The target is the tRNA threonylcarbamoyladenosine biosynthesis protein TsaE from Alphaproteobacteria.

Target sequence: MTTPPLTFSLPDAAATETLGARLGSVLKPGDIVLLHGDLGMGKTTLARGMIAALCGVTDAPSPTYTLVQSYDTESGDWLLHADLYRIEDEGELEELGLDDAFDDAICLIEWPDRLGRYLPSRRLDLHLVQDGAQRIAQIHPVGDWGGRLANV

Starting nanobody (VHH), numbered sequentially along the chain: QVQLVESGGGLVQAGGSLRLSCAASGNIPALAVMGWYRQTPGSQRELVATIKDLRFSGAGNTNYVDSVKGRFTISGDNAKNTVYLQMSSLKPEDTAVYYCNLNYRRRKTGEYYNYWGQGTQVTVSS

Predicted starting complex, target first:
């Protein structure tokens, strides 16, 4: 059974952070959110909303230089925020070891096209795109999500 | 299997500094928690500091017991699979055997892994 896609209007950064917080409230370890979109579409803003909701951290740094930032959720679980923009080949990804964490952490991944063969079979594909004067988020659940997105 | 080897202990005067090292080898999981504990004779091991995951950095990756906050700093070197404890402003009360620990829980299976080093003595003279 597949979950239908969801679409949200994002008129400003506050709306993007709010969507992030609502998504964060339903995420569990083993959930992988792939953040798609061009530079400047709000991927990091959305991720910060999720991090704030799950971890209570309001000034999360961008992982562009470190590639992956890790957090403790308030429930005691692991959250990883990754930016794969600088990854150029699978060897670099293998050294990072991010896929080893897919079963054990909540993972928020920017620039997920770089995952290649490590693309998880169960995930949320979230696309931030421009639609006229505003941005929208399109969320495509892949794999079994049950009813977990019903209240997002 | 994971092996942990501590080094850097010794005798130091009160107010001095020491740096402990813990080298990890073997199949080290990406989401391991490493840390330092200490023990005096007749007491239980006490948590000193932890660091989550040698491969990643971020806010909240480290935790300290209150008695060492501001004096001790835990850090890691992913390339060497090594965790450090920089101890400053040492007090006679910090005298103990310091043990390195690595633990993790595999959420898919529920298995818990918990590894200890052999310990290194730190003695702080007054």
């Amino acid at each position: 059974m597949t979950t239908p896609p969801l679409t949200f209007s994002l008129p400003d950064a506050a709306a993007t952070e709010t969507l992030g917080a609502r998504l964060g409230s339903v995420l569990k370890p083993g959930d992988i959110v792939l953040l798609h979109g061009d530079l400047g579409m709000g991927k990091t803003t959305l991720a910060r909303g999720m991090i704030a909701a799950l971890c209570g951290v309001t000034d999360a740094p961008s992982p562009t230089y470190t590639l992956v930032q890790s957090y403790d959720t308030e429930s005691g679980d692991w959250l990883l925020h990754a930016d794969l923009y600088r990854i150029e080949d699978e060897g670099e990804l293998e050294e990072l070891g991010l896929d080893d964490a897919f079963d054990d952490a909540i993972c928020l991944i920017e620039w997920p096209d770089r995952l290649g063969r490590y693309l998880p079979s169960r995930r949320l594909d979230l696309h931030l795109v421009q639609d006229g004067a505003q941005r929208i988020a399109q969320i495509h659940p892949v794999g079994d999500w049950g009813g977990r997105l019903a209240n997002v | 299997q994971v092996q942990l080897v501590e080094s850097g202990g010794g005798l130091v005067q009160a107010g001095g500094s020491l740096r402990l090292s813990c080298a990890a080898s073997g199949n080290i999981p990406a989401l391991a928690v490493m840390g330092w504990y200490r023990q005096t004779p007749g007491s239980q091991r006490e948590l000193v500091a932890t660091i989550k995951d040698l491969r990643f950095s971020g806010a909240g990756n480290t935790n300290y017991v209150d008695s060492v906050k501001g004096r001790f700093t835990i850090s890691g070197d992913n390339a060497k699979n090594t965790v450090y404890l920089q101890m400053s402003s040492l007090k006679p009360e910090d005298t103990a055997v310091y043990y390195c620990n690595l633990n993790y829980r595999r959420r898919k299976t529920g298995e818990y892994y918990n590894y200890w080093g052999q310990g290194t003595q730190v003695t702080v003279s007054s």

All structures and effects on binding described here are a model's predictions, presumably reasonable but not measured.

## Step 1: Asp53

What does D53G do in the binder's CDR2? It is expected to help. The starting design cannot be placed on the target with confidence, whereas the variant can, with Gly53 grazing the target's Trp78. So faint a contact is unlikely to explain the gain. Removing a charged side chain beside the indole ring, or letting the loop bend more freely, may matter more. This design becomes the parent.

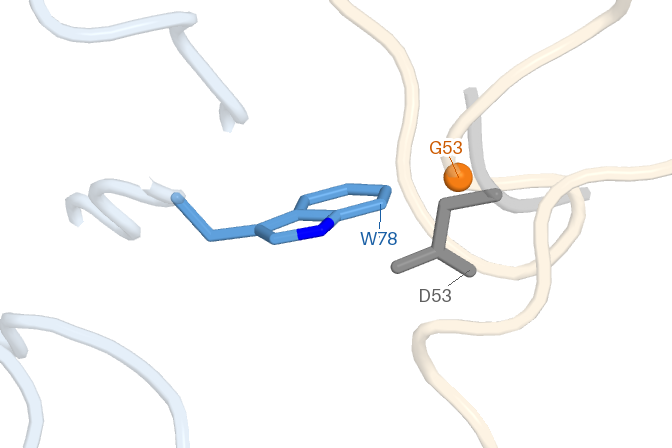
D53G near the target's Trp78, with the old side chain in gray, the new one in orange and target residues in blue. These views use one predicted model apiece and draw its polar contacts as dashes; the text goes by what most predictions agree on, which may be fewer bonds.

## Step 2: Ala30

How does A30W fare in CDR1? Predicted binding is reduced. Ala30 rests against the target's Asp100 and hydrogen-bonds to it through the backbone. Trp30 instead lies among the target's Leu67, Val68, Leu80, Ala82, Leu84, Leu96 and Leu98, with a backbone bond to Leu96.

That looks attractive, but the binder shifts, and its Phe56 loses hold of Val68 and Leu80. The tryptophan seems to compete for a hydrophobic patch that is already occupied. Ala30 stays.

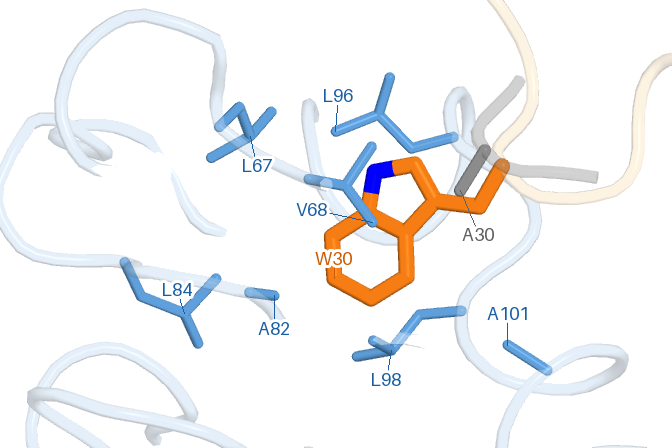
A30W, with the old binder overlaid on the new pose, among target residues including Val68, Leu84, Leu96 and Leu98.

## Step 3: Phe56

What happens with F56M in CDR2? It is predicted to diminish binding sharply. Phe56 sits against Val68 and Leu80 on the target's strands, and with methionine the model finds no reliable placement for the binder. Both side chains are hydrophobic, so the patch may favor a flat, rigid ring over a flexible chain. The parent keeps Phe56.

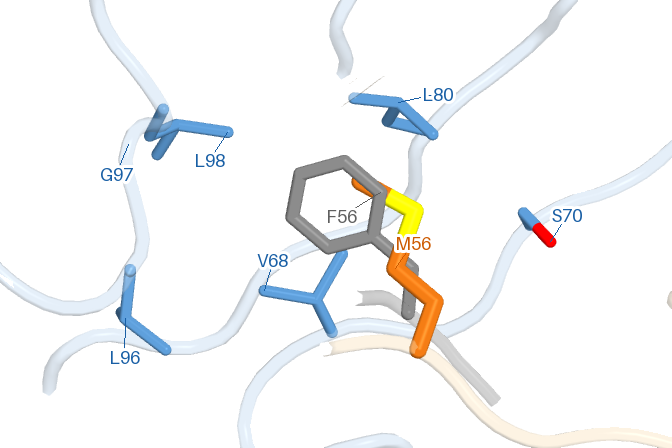
F56M with target residues including Val68, Leu80, Leu96 and Leu98.

## Step 4: Ala32

And A32F, in CDR1? Predicted binding is improved. Ala32 has no consistent contact with the target, and Phe32 only brushes Trp78. Next door, however, the binder's Leu31 gains contact with the target's Leu80, while the binder's Tyr104 loses a hydrogen bond to the target's Asp104. The ring may work indirectly, seating its neighbor more snugly. A32F joins D53G in the parent.

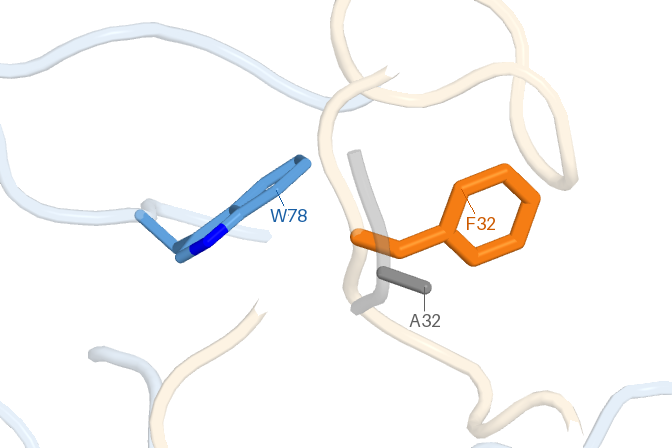
A32F beside the target's Trp78.

## Step 5: Phe56

Where does F56I lead? This substitution is expected to hurt. Ile56 trades the target's Val68 and Leu80 for the helical residues Glu95 and Leu96, and the pose moves. The binder also loses the bond from Ala30 to Asp100, the contact of Leu31 with Asp104, and the backbone pairing of Ser57 with Ser70. Like methionine, branched isoleucine appears unable to stand in for the ring, and it is not kept.

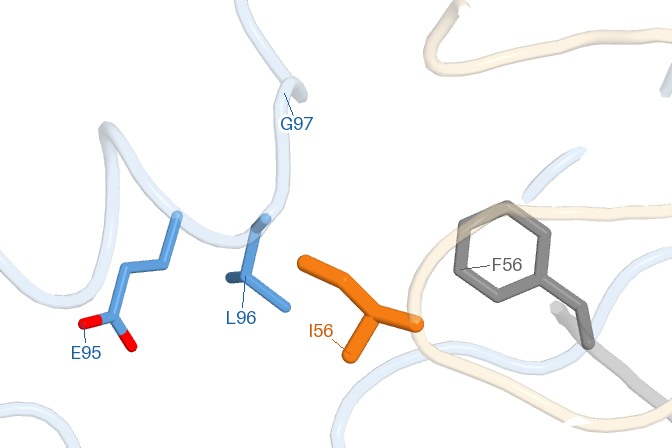
F56I, with the old binder overlaid on the new pose, near the target's Glu95, Leu96 and Gly97.

## Step 6: Leu31

What is the effect of L31V in CDR1? Predicted binding is greatly reduced. Leu31 nestles among the target's Trp78, Leu80, Ala101 and Asp104, linking the strands to a helix and the loop after it. With valine, no dependable pose emerges. Being shorter and branched closer to the backbone, valine probably cannot fill this space. Leu31 remains.

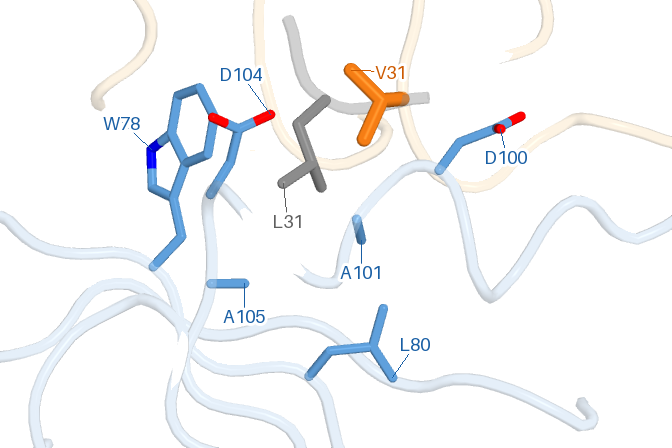
L31V among target residues including Trp78, Leu80, Ala101 and Asp104.

## Step 7: Lys108

Does K108R in CDR3 make a difference? Predicted binding is essentially unchanged. Lys108 lies against the target's Asp103 and forms a salt bridge with it, while Arg108 only skims Asp103 and Asp104. Either that bridge contributes little, or a positive charge near this acidic loop is enough. The parent stays as it is.

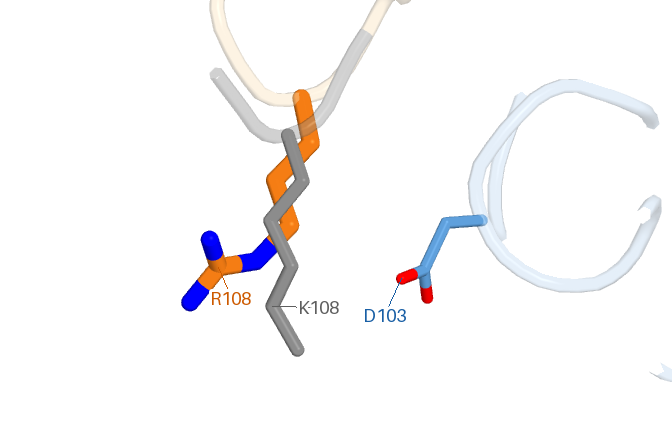
K108R beside the target's Asp103.

## Step 8: Arg55

What comes of R55G in CDR2? It is predicted to diminish binding. Arg55 makes only glancing contact with the target's Glu95 and Leu96, and Gly55 makes none that lasts. The binder's Ser57 also loses its backbone bond to the target's Ser70, which suggests that position 55 helps shape the loop. Arg55 is retained.

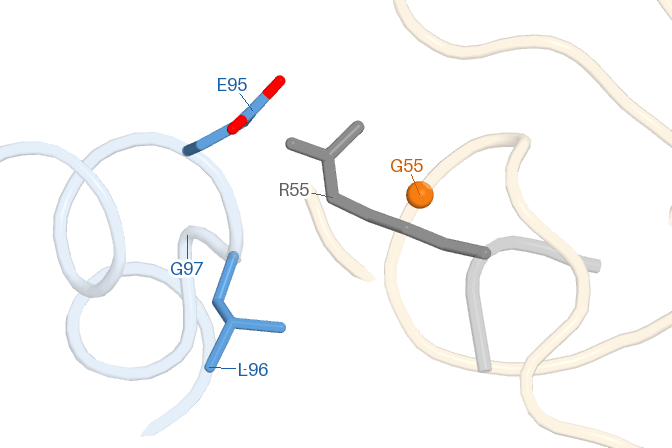
R55G near the target's Glu95, Leu96 and Gly97.

## Step 9: Gly53

How does the design respond to G53I? It is expected to hurt badly. Gly53 lightly touches the target's Ser70 and Trp78, and Ile53 still grazes Trp78, but the contacts around it change. The binder's Leu54 meets Val68, and its Arg55 reaches Gly97 and forms a salt bridge with Asp100. Meanwhile, Phe56 leaves Val68 and Leu80, and Ala30 loses its bond to Asp100.

Since glycine outperforms both aspartate and isoleucine, this position probably needs minimal bulk or unusual backbone freedom. Gly53 stays.

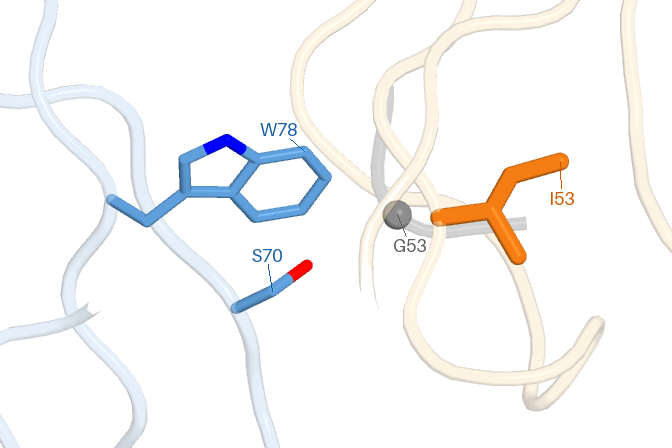
G53I beside the target's Ser70 and Trp78.

## Step 10: Arg106

What about R106G in CDR3? Predicted binding is much reduced. Arg106 forms salt bridges with the target's Asp100 and Asp104, while glycine has no stable contact. Backbone hydrogen bonds go too: the binder's Ala30 to Asp100, Ser57 to Ser70, and Arg107 to Asp104. The binder's Arg55 picks up a bridge to Asp100, apparently a poor replacement. The substitution is dropped.

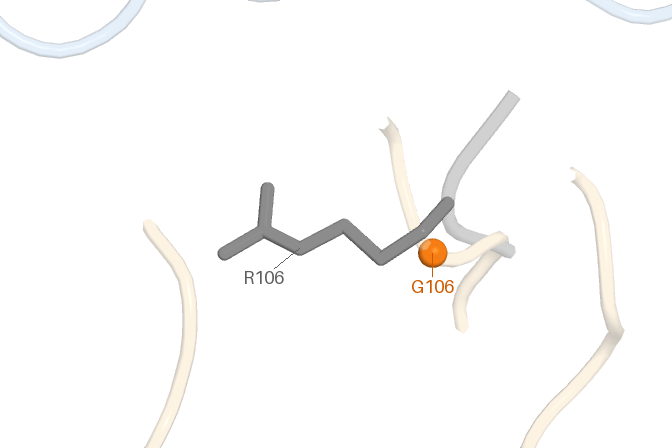
R106G, with the old binder overlaid on the new pose and no target residue near enough to draw.

## Step 11: Ser57

How does S57Q play out in CDR2? It is expected to hurt. Ser57 rests by the target's Thr66 and pairs, backbone to backbone, with the strand residues Val68 and Ser70. Gln57 merely brushes Leu96. The binder's Leu54 moves onto Val68, Leu96 and Gly97, while Phe56 loses Val68 and Leu80, and Ala30 its bond to Asp100.

Backbone pairing requires a close approach, which the longer side chain may obstruct. The parent keeps Ser57.

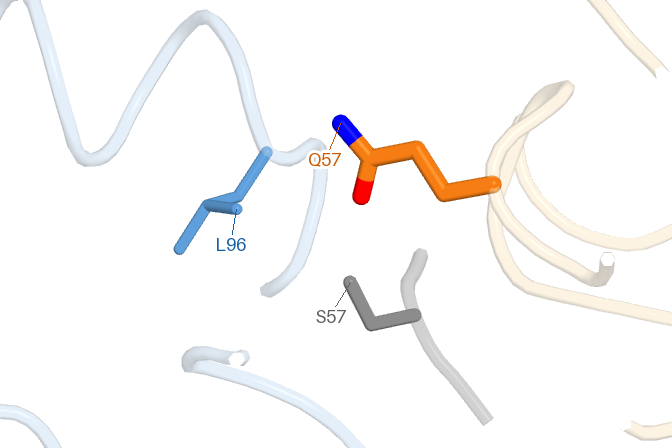
S57Q, with the old binder overlaid on the new pose, near the target's Leu96.

## Step 12: Phe56

What follows from F56P? Predicted binding is reduced. The pose changes, and Pro56 lies against the target's Pro61, Gln69 and Tyr71 instead of Val68 and Leu80. The binder's Ala30 swaps its bond to Asp100 for contact with Leu80 and a backbone bond with Leu96, and its Lys52 bonds to the backbone of Gly76. Leu31 lets go of Leu80 and Asp104.

Methionine, isoleucine and proline all fall short here, consistent with an aromatic ring holding this arrangement together. Phe56 remains.

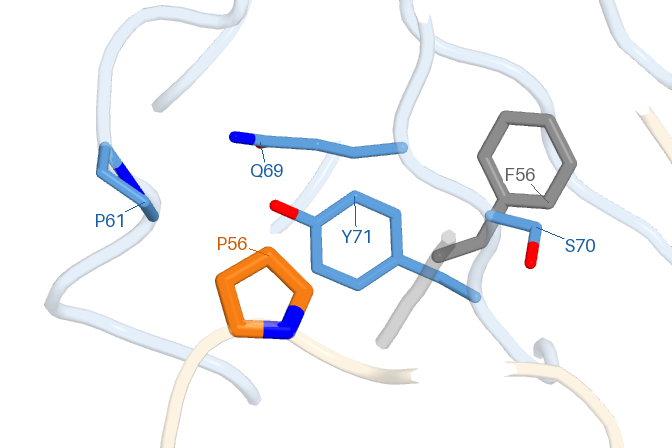
F56P, with the old binder overlaid on the new pose, near the target's Pro61, Gln69, Ser70 and Tyr71.

## Step 13: Arg106

And what does R106S do? It is predicted to diminish binding, though less than glycine does. Ser106 makes no lasting contact, so the bridges to the target's Asp100 and Asp104 vanish. Again the binder's Arg55 turns to Asp100, and Ala30 loses its bond there.

Both replacements lack arginine's charge and reach, the likely shared cost, and glycine may loosen the loop as well. Arg106 is kept.

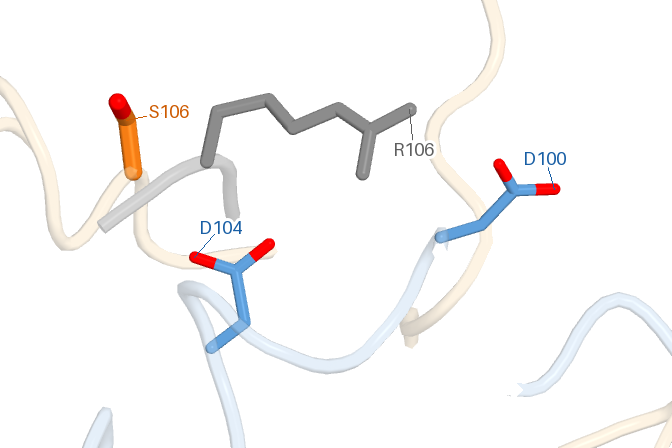
R106S near the target's Asp100 and Asp104.

## Step 14: Arg55

What does R55I bring? It is expected to hurt. Arg55 skims the target's Glu95 and Leu96, and Ile55 skims only Leu96. As with glycine, the backbone bond from the binder's Ser57 to the target's Ser70 disappears, so added flexibility cannot explain both losses. Arginine may steady the loop or offer a useful charge near an acidic surface, and it stays.

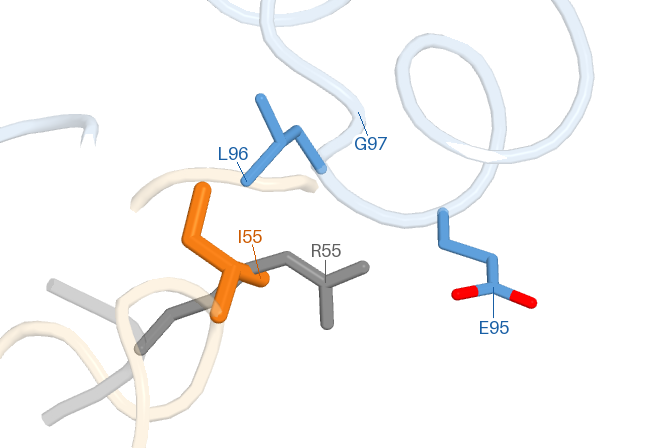
R55I near the target's Glu95, Leu96 and Gly97.

## Step 15: Leu54

What is the result of L54F in CDR2? It is predicted to boost binding. Neither Leu54 nor Phe54 holds a consistent contact with the target in this comparison, so the contacts do not explain the gain. L54F is carried forward alongside D53G and A32F.

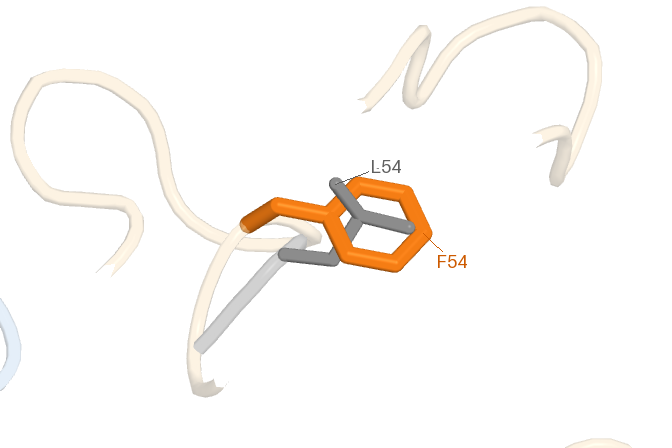
L54F, with no target residue near enough to draw.

## Step 16: Arg107

How does R107L turn out in CDR3? Predicted binding is improved. Arg107 lies against the target's Pro29 and Asp104, bonds to Asp104 through its backbone, and forms a salt bridge with Asp77. Leu107 preserves all of this except the bridge. A compact hydrophobic group probably suits the proline ring, and a salt bridge exposed to water can be worth little. R107L enters the parent.

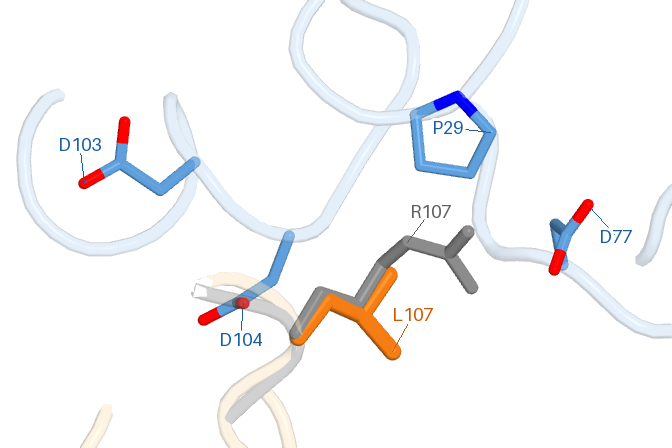
R107L with the target's Pro29, Asp77, Asp103 and Asp104.

## Step 17: Leu107

What changes with L107N? This substitution is expected to hurt. Asn107 keeps the backbone bond to the target's Asp104 and adds a bond to that residue's backbone, but no longer nestles against Pro29 and Asp104. Elsewhere, the binder's Lys52 bonds to the backbone of Gly76, Asn61 meets Asp72, and Lys108 bridges to Asp103.

These gains do not compensate. Of the side chains tried here, nonpolar leucine does best, which points to packing as this position's main job. Leu107 stays.

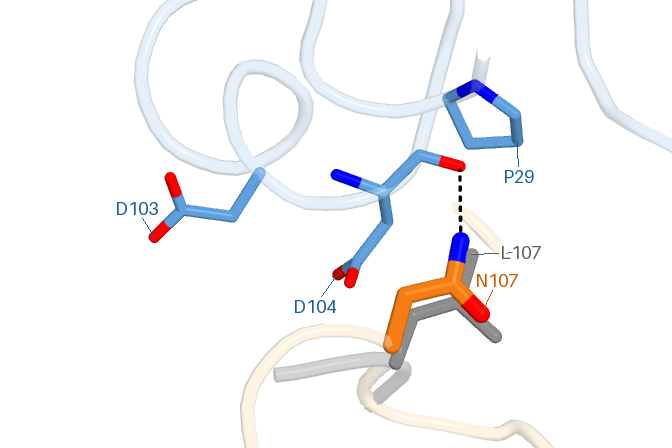
L107N with the target's Pro29, Asp103 and Asp104.

## What the target wants

The best design carries A32F/D53G/L54F/R107L. Its predicted binding is greatly improved over the start, and its interface is modelled with confidence.

Final sequence: QVQLVESGGGLVQAGGSLRLSCAASGNIPALFVMGWYRQTPGSQRELVATIKGFRFSGAGNTNYVDSVKGRFTISGDNAKNTVYLQMSSLKPEDTAVYYCNLNYRRLKTGEYYNYWGQGTQVTVSS

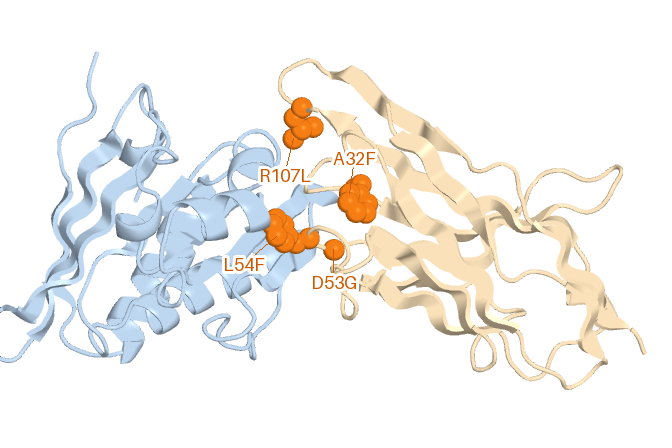
The whole final complex, with the target in pale blue, the binder in pale orange and the side chains that differ from the start as orange spheres.

The predictions favor hydrophobic cover for the target's strands. The binder's Leu31 fits among Trp78, Leu80, Ala101 and Asp104, and an aromatic ring from CDR2 covers Val68 and Leu80. Through the earlier steps that ring is Phe56. In the final model it is Phe54, which also reaches Leu96 and Leu98, although that contact is not evident when L54F is introduced. Both phenylalanines are worth keeping, as is Phe32, whose benefit seems indirect.

The target's acidic residues call for well-placed polar partners. The binder's Arg106 bridges Asp100 and Asp104 and bonds to the backbone of Asp100, while the backbones of Ala30 and Leu107 bond to Asp100 and Asp104, respectively. The target's Asp72 takes a salt bridge from Lys52, which also lies against Trp78, and a hydrogen bond from the framework residue Asn61. Beside the target's Pro29, leucine is preferred at binder position 107, while lysine and arginine serve about equally at 108.

The predictions also favor small residues at binder positions 30, 53 and 57, with glycine at 53. They weigh against shortening Leu31, removing the ring at 56, or replacing Arg55 or Arg106. Above all, they warn against new contacts that come at the cost of the existing packing and backbone hydrogen bonds.